Mutating a helical minibinder against GroES

The starting design is a 93-residue minibinder that lays two helices against strands and loops of the bacterial co-chaperonin GroES.

Target sequence: MNLTPLRDRVILEPKVDEAKSKGGVILPETASKERPHEGTVLAIGTGRRNAKGDVIPMQVRKGDSVIFSEYAGTEIEIEGKKHIIVKEDDILAVL

Starting binder: SEEEARQARIEELRSLIRLIESIIRNINNNLAKYRRQLAGIGEEEAALGGRGAADIALRRRRVQRKMSDNQEILAMMIYQKAQAEAELARLEQ

Backbone model:
């Protein structure tokens, strides 16, 4: 990807939970799909600046698998694929 | 060669601009969706006559946060597009 997010923004490719029909009946209430909480880092910003103008280093890198807040981010579609732009603060853990 | 590098950069910039334009379209679609959601929340609020005020306020705030985030990203994309277009224009003169 040739796009660099600003400040502490991160572009993620969300991991889609596999929900497969087992050769039987799928119960609707148990087959509901929740918002993805895991994603892969595709691009990172240059980092937030502090009051002195120093760049605070990003805590994630391209290729990291991360867990992020359920309601976080802005969903966009790039070339037919879902992406999410989040703030670094919305990333809860690196796997 | 120097001319090959120049042409490669031109192609890179054109590809970046198309990517940014796609993202801008996505964001504008998101904003239109959120505007409709706010209108719907307002209609529901009027119909409820004050019932469920806490739920209504939470839902409105969530949509407004999504809109604000999308507007910030839109500004970032517009800025980056303008920079790419300026460089492209210089390279094509």
């Amino acid at each position: 990807m040739n796009l660099t997010p600003l400040r502490d923004r991160v572009i993620l490719e969300p991991k889609v939970d596999e929900a497969k029909s087992k050769g039987g009946v799928i119960l609707p209430e148990t087959a509901s799909k929740e918002r993805p909480h895991e994603g892969t880092v595709l691009a990172i910003g240059t980092g937030r600046r502090n009051a002195k103008g120093d760049v605070i280093p990003m805590q994630v890198r391209k290729g990291d698998s991360v867990i992020f807040s359920e309601y976080a981010g802005t969903e966009i579609e790039i070339e037919g694929k879902k992406h999410i732009i989040v703030k670094e603060d919305d990333i809860l853990a690196v796997l | 060669s120097e001319e090959e590098a120049r042409q490669a950069r031109i192609e890179e910039l054109r590809s970046l601009i198309r990517l940014i334009e796609s993202i801008i379209r996505n964001i504008n679609n998101n904003l239109a969706k959120y505007r409709r959601q706010l209108a719907g929340i307002g209609e529901e609020e009027a119909a409820l006559g004050g019932r469920g005020a806490a739920d209504i306020a939470l839902r409105r705030r969530r949509v407004q946060r999504k809109m604000s985030d999308n507007q910030e990203i839109l500004a970032m994309m517009i800025y980056q597009k303008a920079q790419a277009e300026a460089e492209l224009a210089r390279l094509e003169q």

On helix 1, binder L16 rests against target N2 and L3, while binder L19, I23 and N26 cover target strand residues I76 to I78. Binder N26 and N30 hydrogen-bond to the backbone of target E77 and E75, respectively.

On helix 2, binder I73 lies against target R9, T74 and I85, flanked by binder D69 and E72, which form salt bridges with that arginine. Binder M76 and M77 meet target L6 and L3, and binder K66 and Q80 hydrogen-bond to the backbone of target loops.

All structures and outcomes here are computed predictions, and real binding may differ.

What follows from N26→Y + I73→Q, one mutation in each binder helix? Predicted affinity falls sharply. Binder N26 normally bonds to the backbone of target E77, and binder I73 covers target R9, T74 and I85. The mutant cannot be placed reliably, so its contacts are unknown. A bulky ring beside the strand or the loss of isoleucine packing could be responsible. The starting sequence remains the working design.

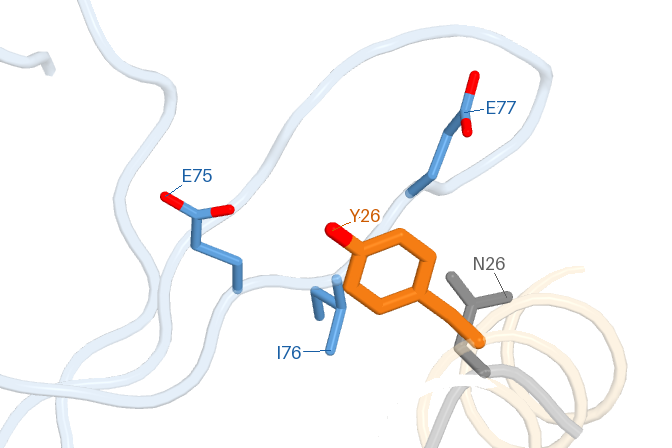
Binder N26→Y near target E75, I76 and E77, with the old side chain gray, the new one orange and target residues blue. In every panel, a dashed line is a polar contact in that particular model; the text follows the consensus of the predictions, so the two can differ.

How does S22→H + N30→K on helix 1 fare? It ranks far worse and is dropped. Binder S22 only grazes target E77, whereas binder N30 bonds to the backbone of target E75. Both replacements are larger and may fit poorly along the strand, but the model offers no dependable arrangement in which to check.

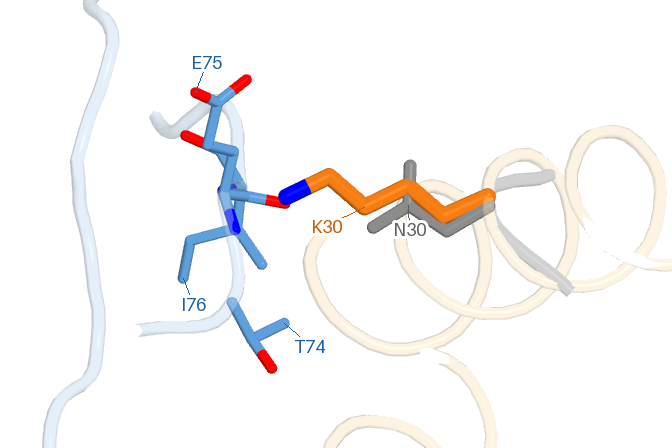
Binder N30→K, overlaid on the working design's pose, near target T74, E75 and I76.

What about L16→H + D69→S, on helices 1 and 2? The mutant underperforms in silico and is set aside. It gives up the leucine beside target N2 and L3 and the aspartate that pairs with target R9 and bonds to target T74. Serine cannot form that salt bridge, though with the new pose uncertain, neither mutation can be singled out.

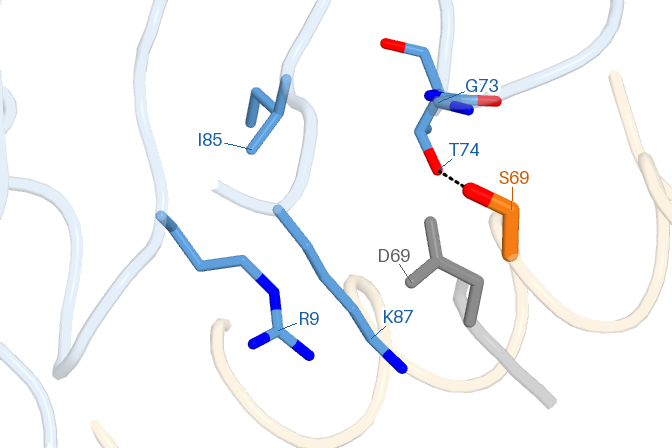
Binder D69→S among target R9, G73, T74, I85 and K87.

Where does D69→S + M76→V, both on helix 2, rank? Far worse than the working design, which stays. Again the acid facing target R9 goes, this time along with the methionine lying on target L6. Valine is shorter and less suited to a helix, which may add to the cost, but no trustworthy complex emerges.

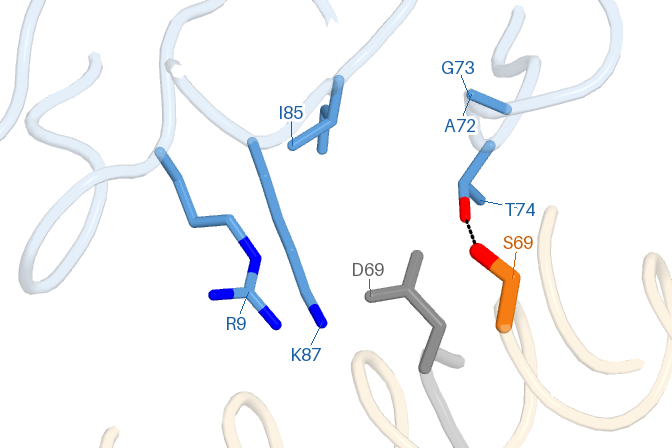
Binder D69→S with target R9, A72, G73, T74, I85 and K87.

What does N26→Q do on helix 1? Predicted affinity rises greatly, and this becomes the working design. Like asparagine, glutamine lies against target I76 and E77 and bonds to the latter's backbone. Elsewhere, binder N70 gains a hydrogen bond to target T74, while binder N30 loses its bond to target E75. Such similar contacts hardly explain the size of the gain; perhaps the extra methylene lets the amide reach the strand with less strain.

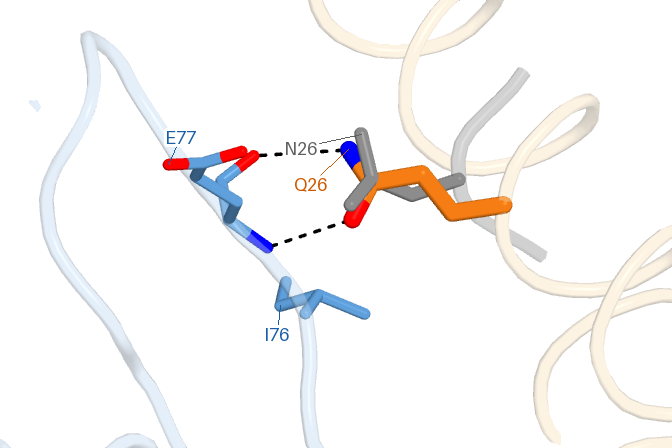
Binder N26→Q beside target I76 and E77.

How does the model judge L19→I + I23→E on helix 1? As much less likely to bind, so neither mutation is kept. In the working design, binder L19 and I23 meet target I78 and I76. The mutant has no well-defined placement, but burying glutamate's charge against isoleucine would plausibly be costly.

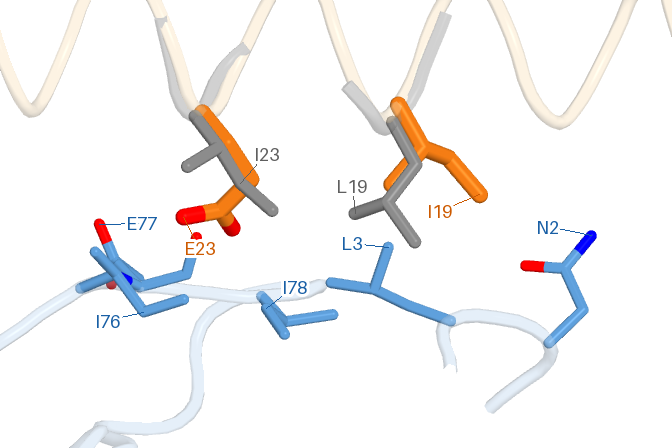
Binder L19→I + I23→E, overlaid on the working design's pose, near target N2, L3, I76, E77 and I78.

What comes of L16→E + Q26→T on the same helix? The mutant ranks far worse and is discarded. Binder E16 merely brushes target N2, where leucine lay against both N2 and L3. Binder T26 keeps the backbone bond to target E77, but its packing is limited to target I76. Polar contacts come and go elsewhere, including a new salt bridge from binder E72 to target R7, apparently without making up for the lost packing.

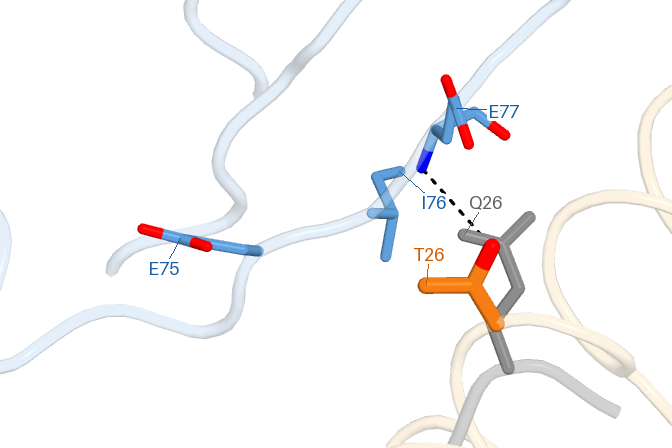
Binder Q26→T beside target E75, I76 and E77.

What is the effect of D69→W on helix 2? Predicted affinity falls steeply, so aspartate stays. Tryptophan cannot reproduce the salt bridge to target R9, and it brings a large ring to where a small side chain bonded to target T74. Lost charge and crowding are both plausible causes, although the model settles on no convincing pose.

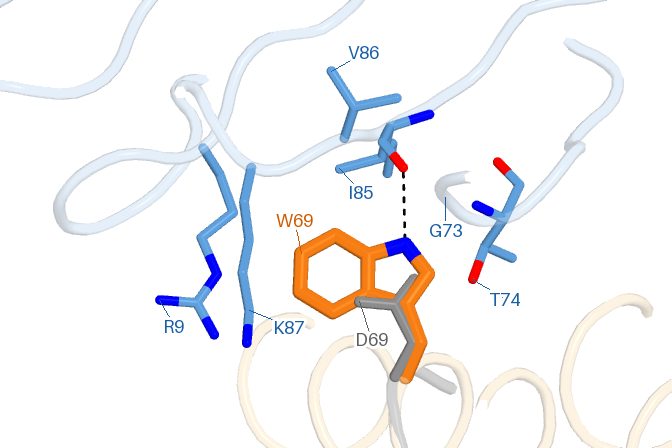
Binder D69→W among target R9, G73, T74, I85, V86 and K87.

How does K66→L + Q80→L on helix 2 compare? It outperforms the working design in silico, and both mutations are carried forward. Binder L66 trades lysine's backbone bonds with target Y71 and G73 for packing across Y71 and A72. Binder L80 stays against target L6 but loses glutamine's bond to target T4. Elsewhere, binder I27 meets target T74, binder N30 regains target E75, and binder D69 leaves target R9 and bonds to the backbone of target G73. Nonpolar contact may be worth more here than hydrogen bonds that compete with water, but each leucine's share is unknown.

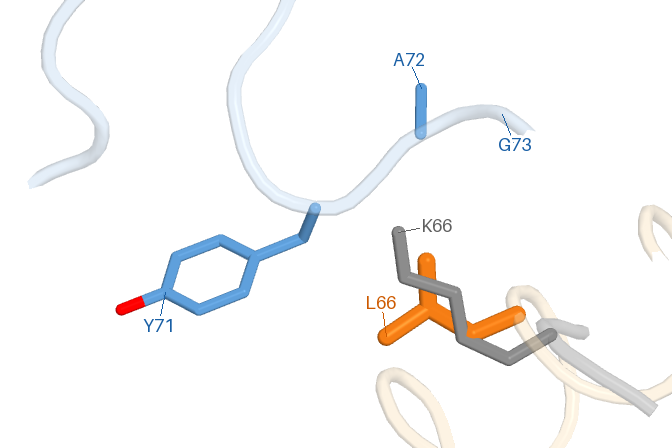
Binder K66→L beside target Y71, A72 and G73.

What happens with L80→K? The mutant is far less likely to bind, by the model, and leucine is retained. Lysine actually touches more, adding target L3 and P5 to L6 and bonding to the backbone of target T4. The contacts alone do not explain the drop. One possibility is the cost of stripping water from a charge in this largely nonpolar loop.

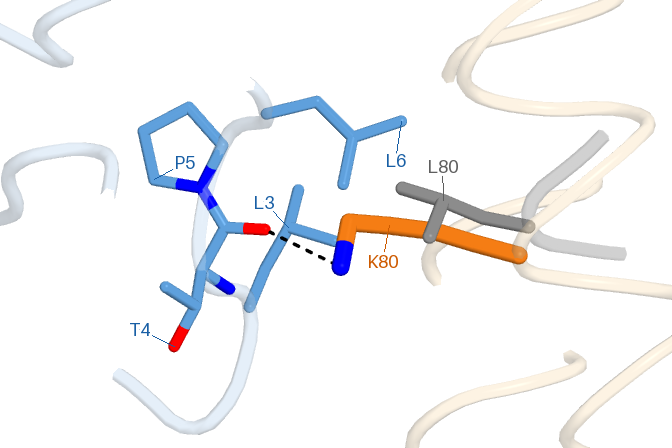
Binder L80→K near target L3, T4, P5 and L6.

What does the model make of A75→G on helix 2? The ranking is about the same, and alanine stays. Neither residue makes lasting contact with the target. Glycine tends to loosen helices, but no clear penalty appears here.

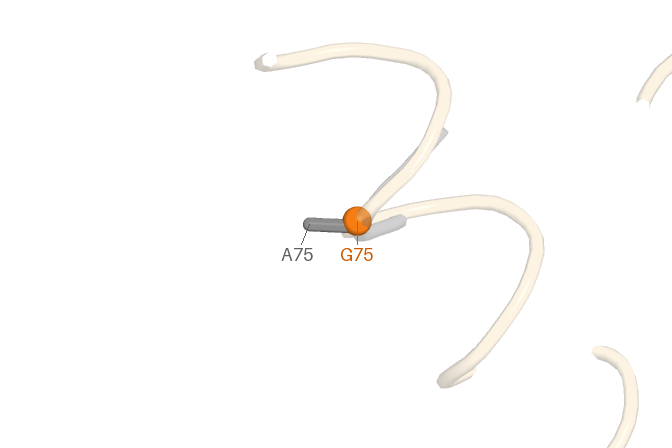
Binder A75→G, with no target residue close enough to draw.

How does N30→Q + L80→I, on helices 1 and 2, perform? It underperforms in silico and is not adopted. Binder Q30 loses asparagine's hold on the backbone of target E75, while binder I80 reaches target L3 as well as L6. The lost bond may matter, or isoleucine's branching may suit the helix less; the pair leaves this open.

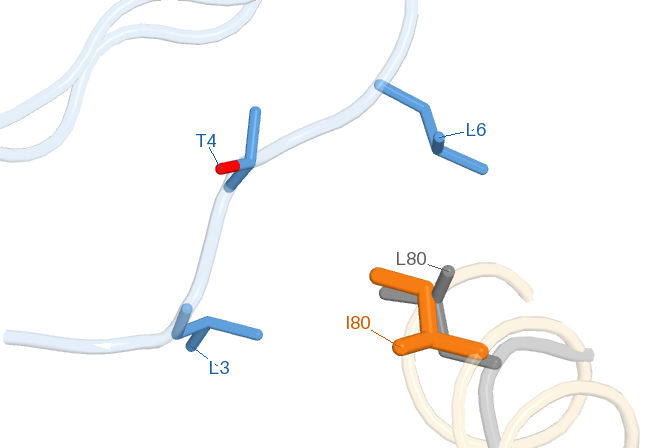
Binder L80→I near target L3, T4 and L6.

What results from Q71→E + I73→N on helix 2? Predicted affinity rises, and both join the working design. Binder position 71 has no steady contact before or after. Binder N73 replaces isoleucine's packing against target R9, T74 and I85 with hydrogen bonds to R9 and T74. In addition, binder D69 pairs with target K87, binder N70 bonds to target T74, and binder I20 meets target L3. A short amide may suit this partly polar patch, although the new glutamate could also contribute. The earlier, longer glutamine at position 73 came with N26→Y, so it gives no clean comparison.

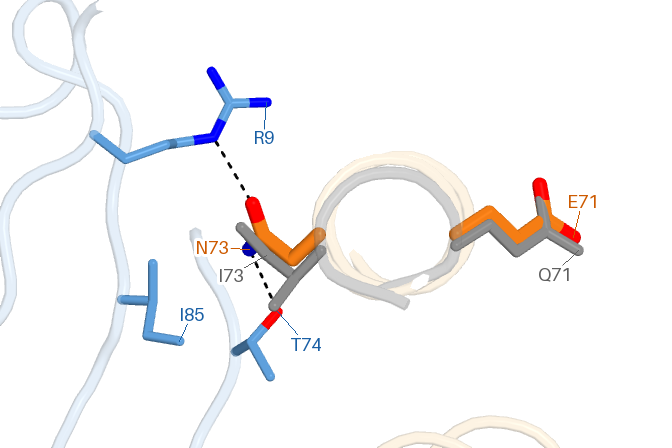
Binder Q71→E + I73→N with target R9, T74 and I85.

Where does R62→K + D69→G on helix 2 land? It ranks worse and is left behind. Binder K62 lets go of target Y71, which arginine leaned on. Binder G69 only skims target T74, losing aspartate's bond to target G73 and salt bridge to target K87, and binder L66 also loses its packing. Removing the acid near target D90 should ease repulsion, but that seems not to offset a looser hold on the loop.

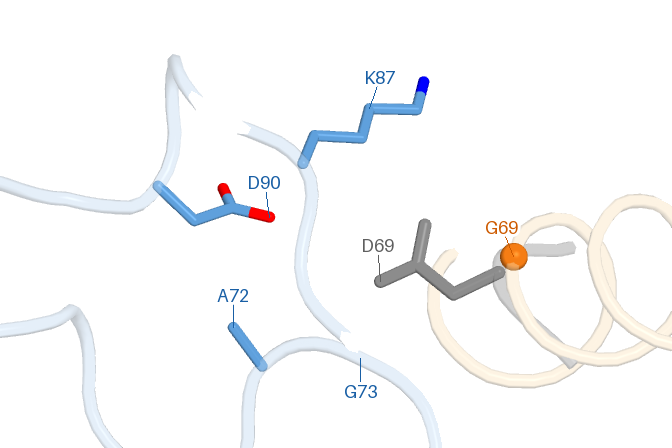
Binder D69→G near target A72, G73, K87 and D90.

What does L19→I do by itself? Predicted affinity is essentially unchanged, and leucine is kept. Isoleucine only brushes target I78 and E79, where leucine sat firmly on I78, but binder I23 now reaches I78 and may compensate. This points to I23→E as the likelier problem in the earlier pair, though the working design has changed since.

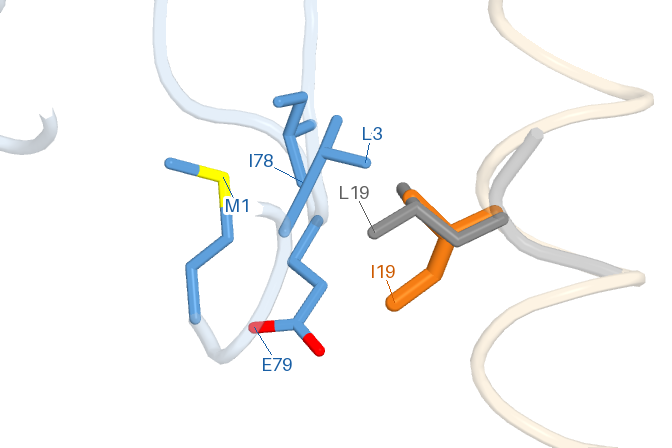
Binder L19→I near target M1, L3, I78 and E79.

How does M76→D on helix 2 turn out? It runs about level in silico and is not taken up. Methionine lies across target L6, R7 and R9. Aspartate keeps L6 and forms a salt bridge with R7, while binder M77 loses target L3. The charge pairing may roughly repay the lost packing.

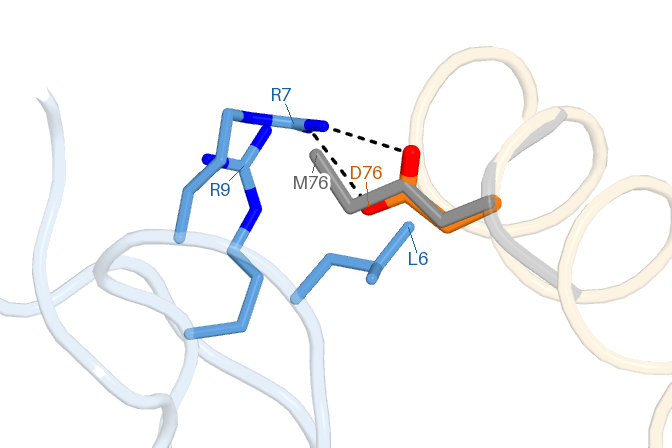
Binder M76→D beside target L6, R7 and R9.

And Q26→T alone? The mutant is less likely to bind, by the model, so glutamine stays. Threonine still touches target I76 but loses both the packing and the backbone bond at target E77. In both mutants that carry it, threonine stops packing against E77, suggesting that it is too short to span this part of the strand.

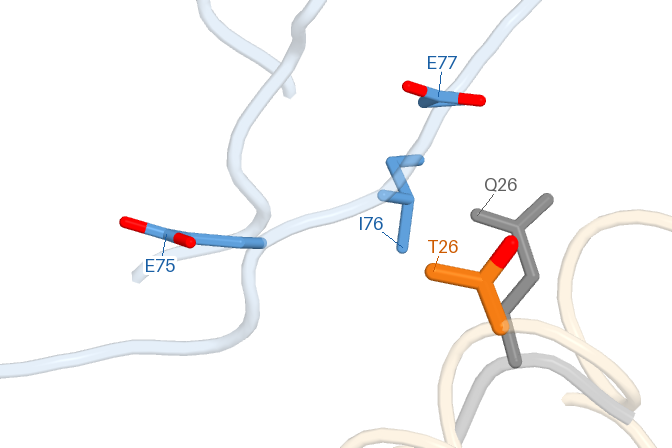
Binder Q26→T with target E75, I76 and E77.

What changes with V63→I on helix 2? The ranking hardly moves, and valine remains. Neither side chain makes sustained contact with GroES, so the added carbon probably has nothing there to act on.

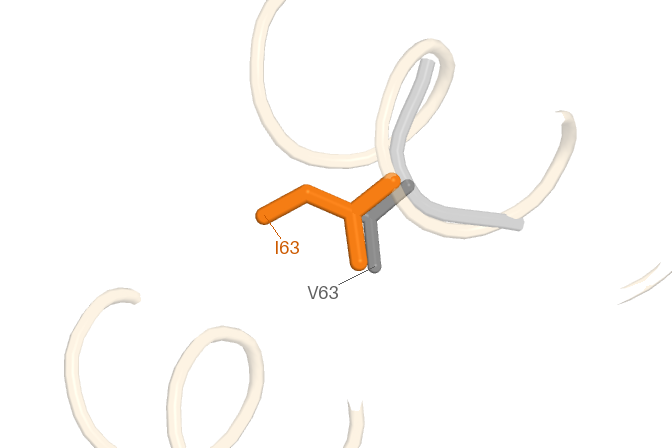
Binder V63→I, with no target residue near enough to show.

How does L80→M measure up? Predicted affinity holds roughly steady, and the working design stands. Methionine adds target L3 to leucine's contact with target L6, but binder L16, I20 and M77 all lose L3. The packing appears simply to be redistributed.

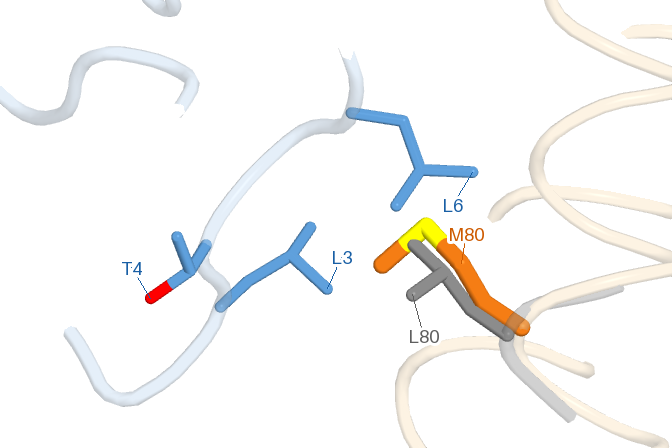
Binder L80→M near target L3, T4 and L6.

The best design overall carries N26→Q + K66→L + Q71→E + I73→N + Q80→L. It ranks far better than the start, and its interface is predicted with confidence.

Final binder: SEEEARQARIEELRSLIRLIESIIRQINNNLAKYRRQLAGIGEEEAALGGRGAADIALRRRRVQRLMSDNEENLAMMIYLKAQAEAELARLEQ

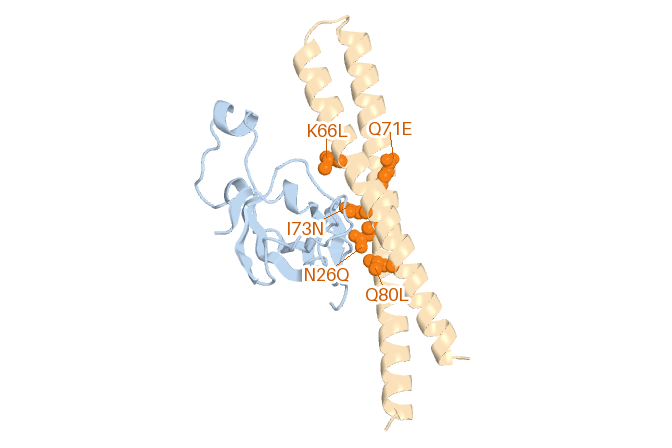
The whole final complex, with the target pale blue, the binder pale orange and the side chains that differ from the start as orange spheres.

On helix 1, the predictions favor nonpolar side chains at binder positions 16, 19, 20 and 23, covering target L3, I76 and I78, followed by amides that reach the target strand's backbone. Glutamine at binder position 26 is the clearest single gain, outranking asparagine and threonine. Asparagine is the safer choice at 30, although its replacements appear only in pairs.

On helix 2, they favor a polar middle with packing at either end. Binder D69, N70, E72 and N73 engage target R9, G73, T74 and K87, while binder R62 and L66 cover target Y71 and leucine or methionine at binder position 80 covers target L6. The support for binder L66 and N73 comes from paired mutations. Binder positions 63 and 75 tolerate small changes, and 76 accepts an acid beside target R7.

The predictions argue against lysine at binder position 80, threonine at 26 and replacing the aspartate at 69. Less certainly, they also disfavor a bulky ring at 26 and charges at the nonpolar positions 16 and 23.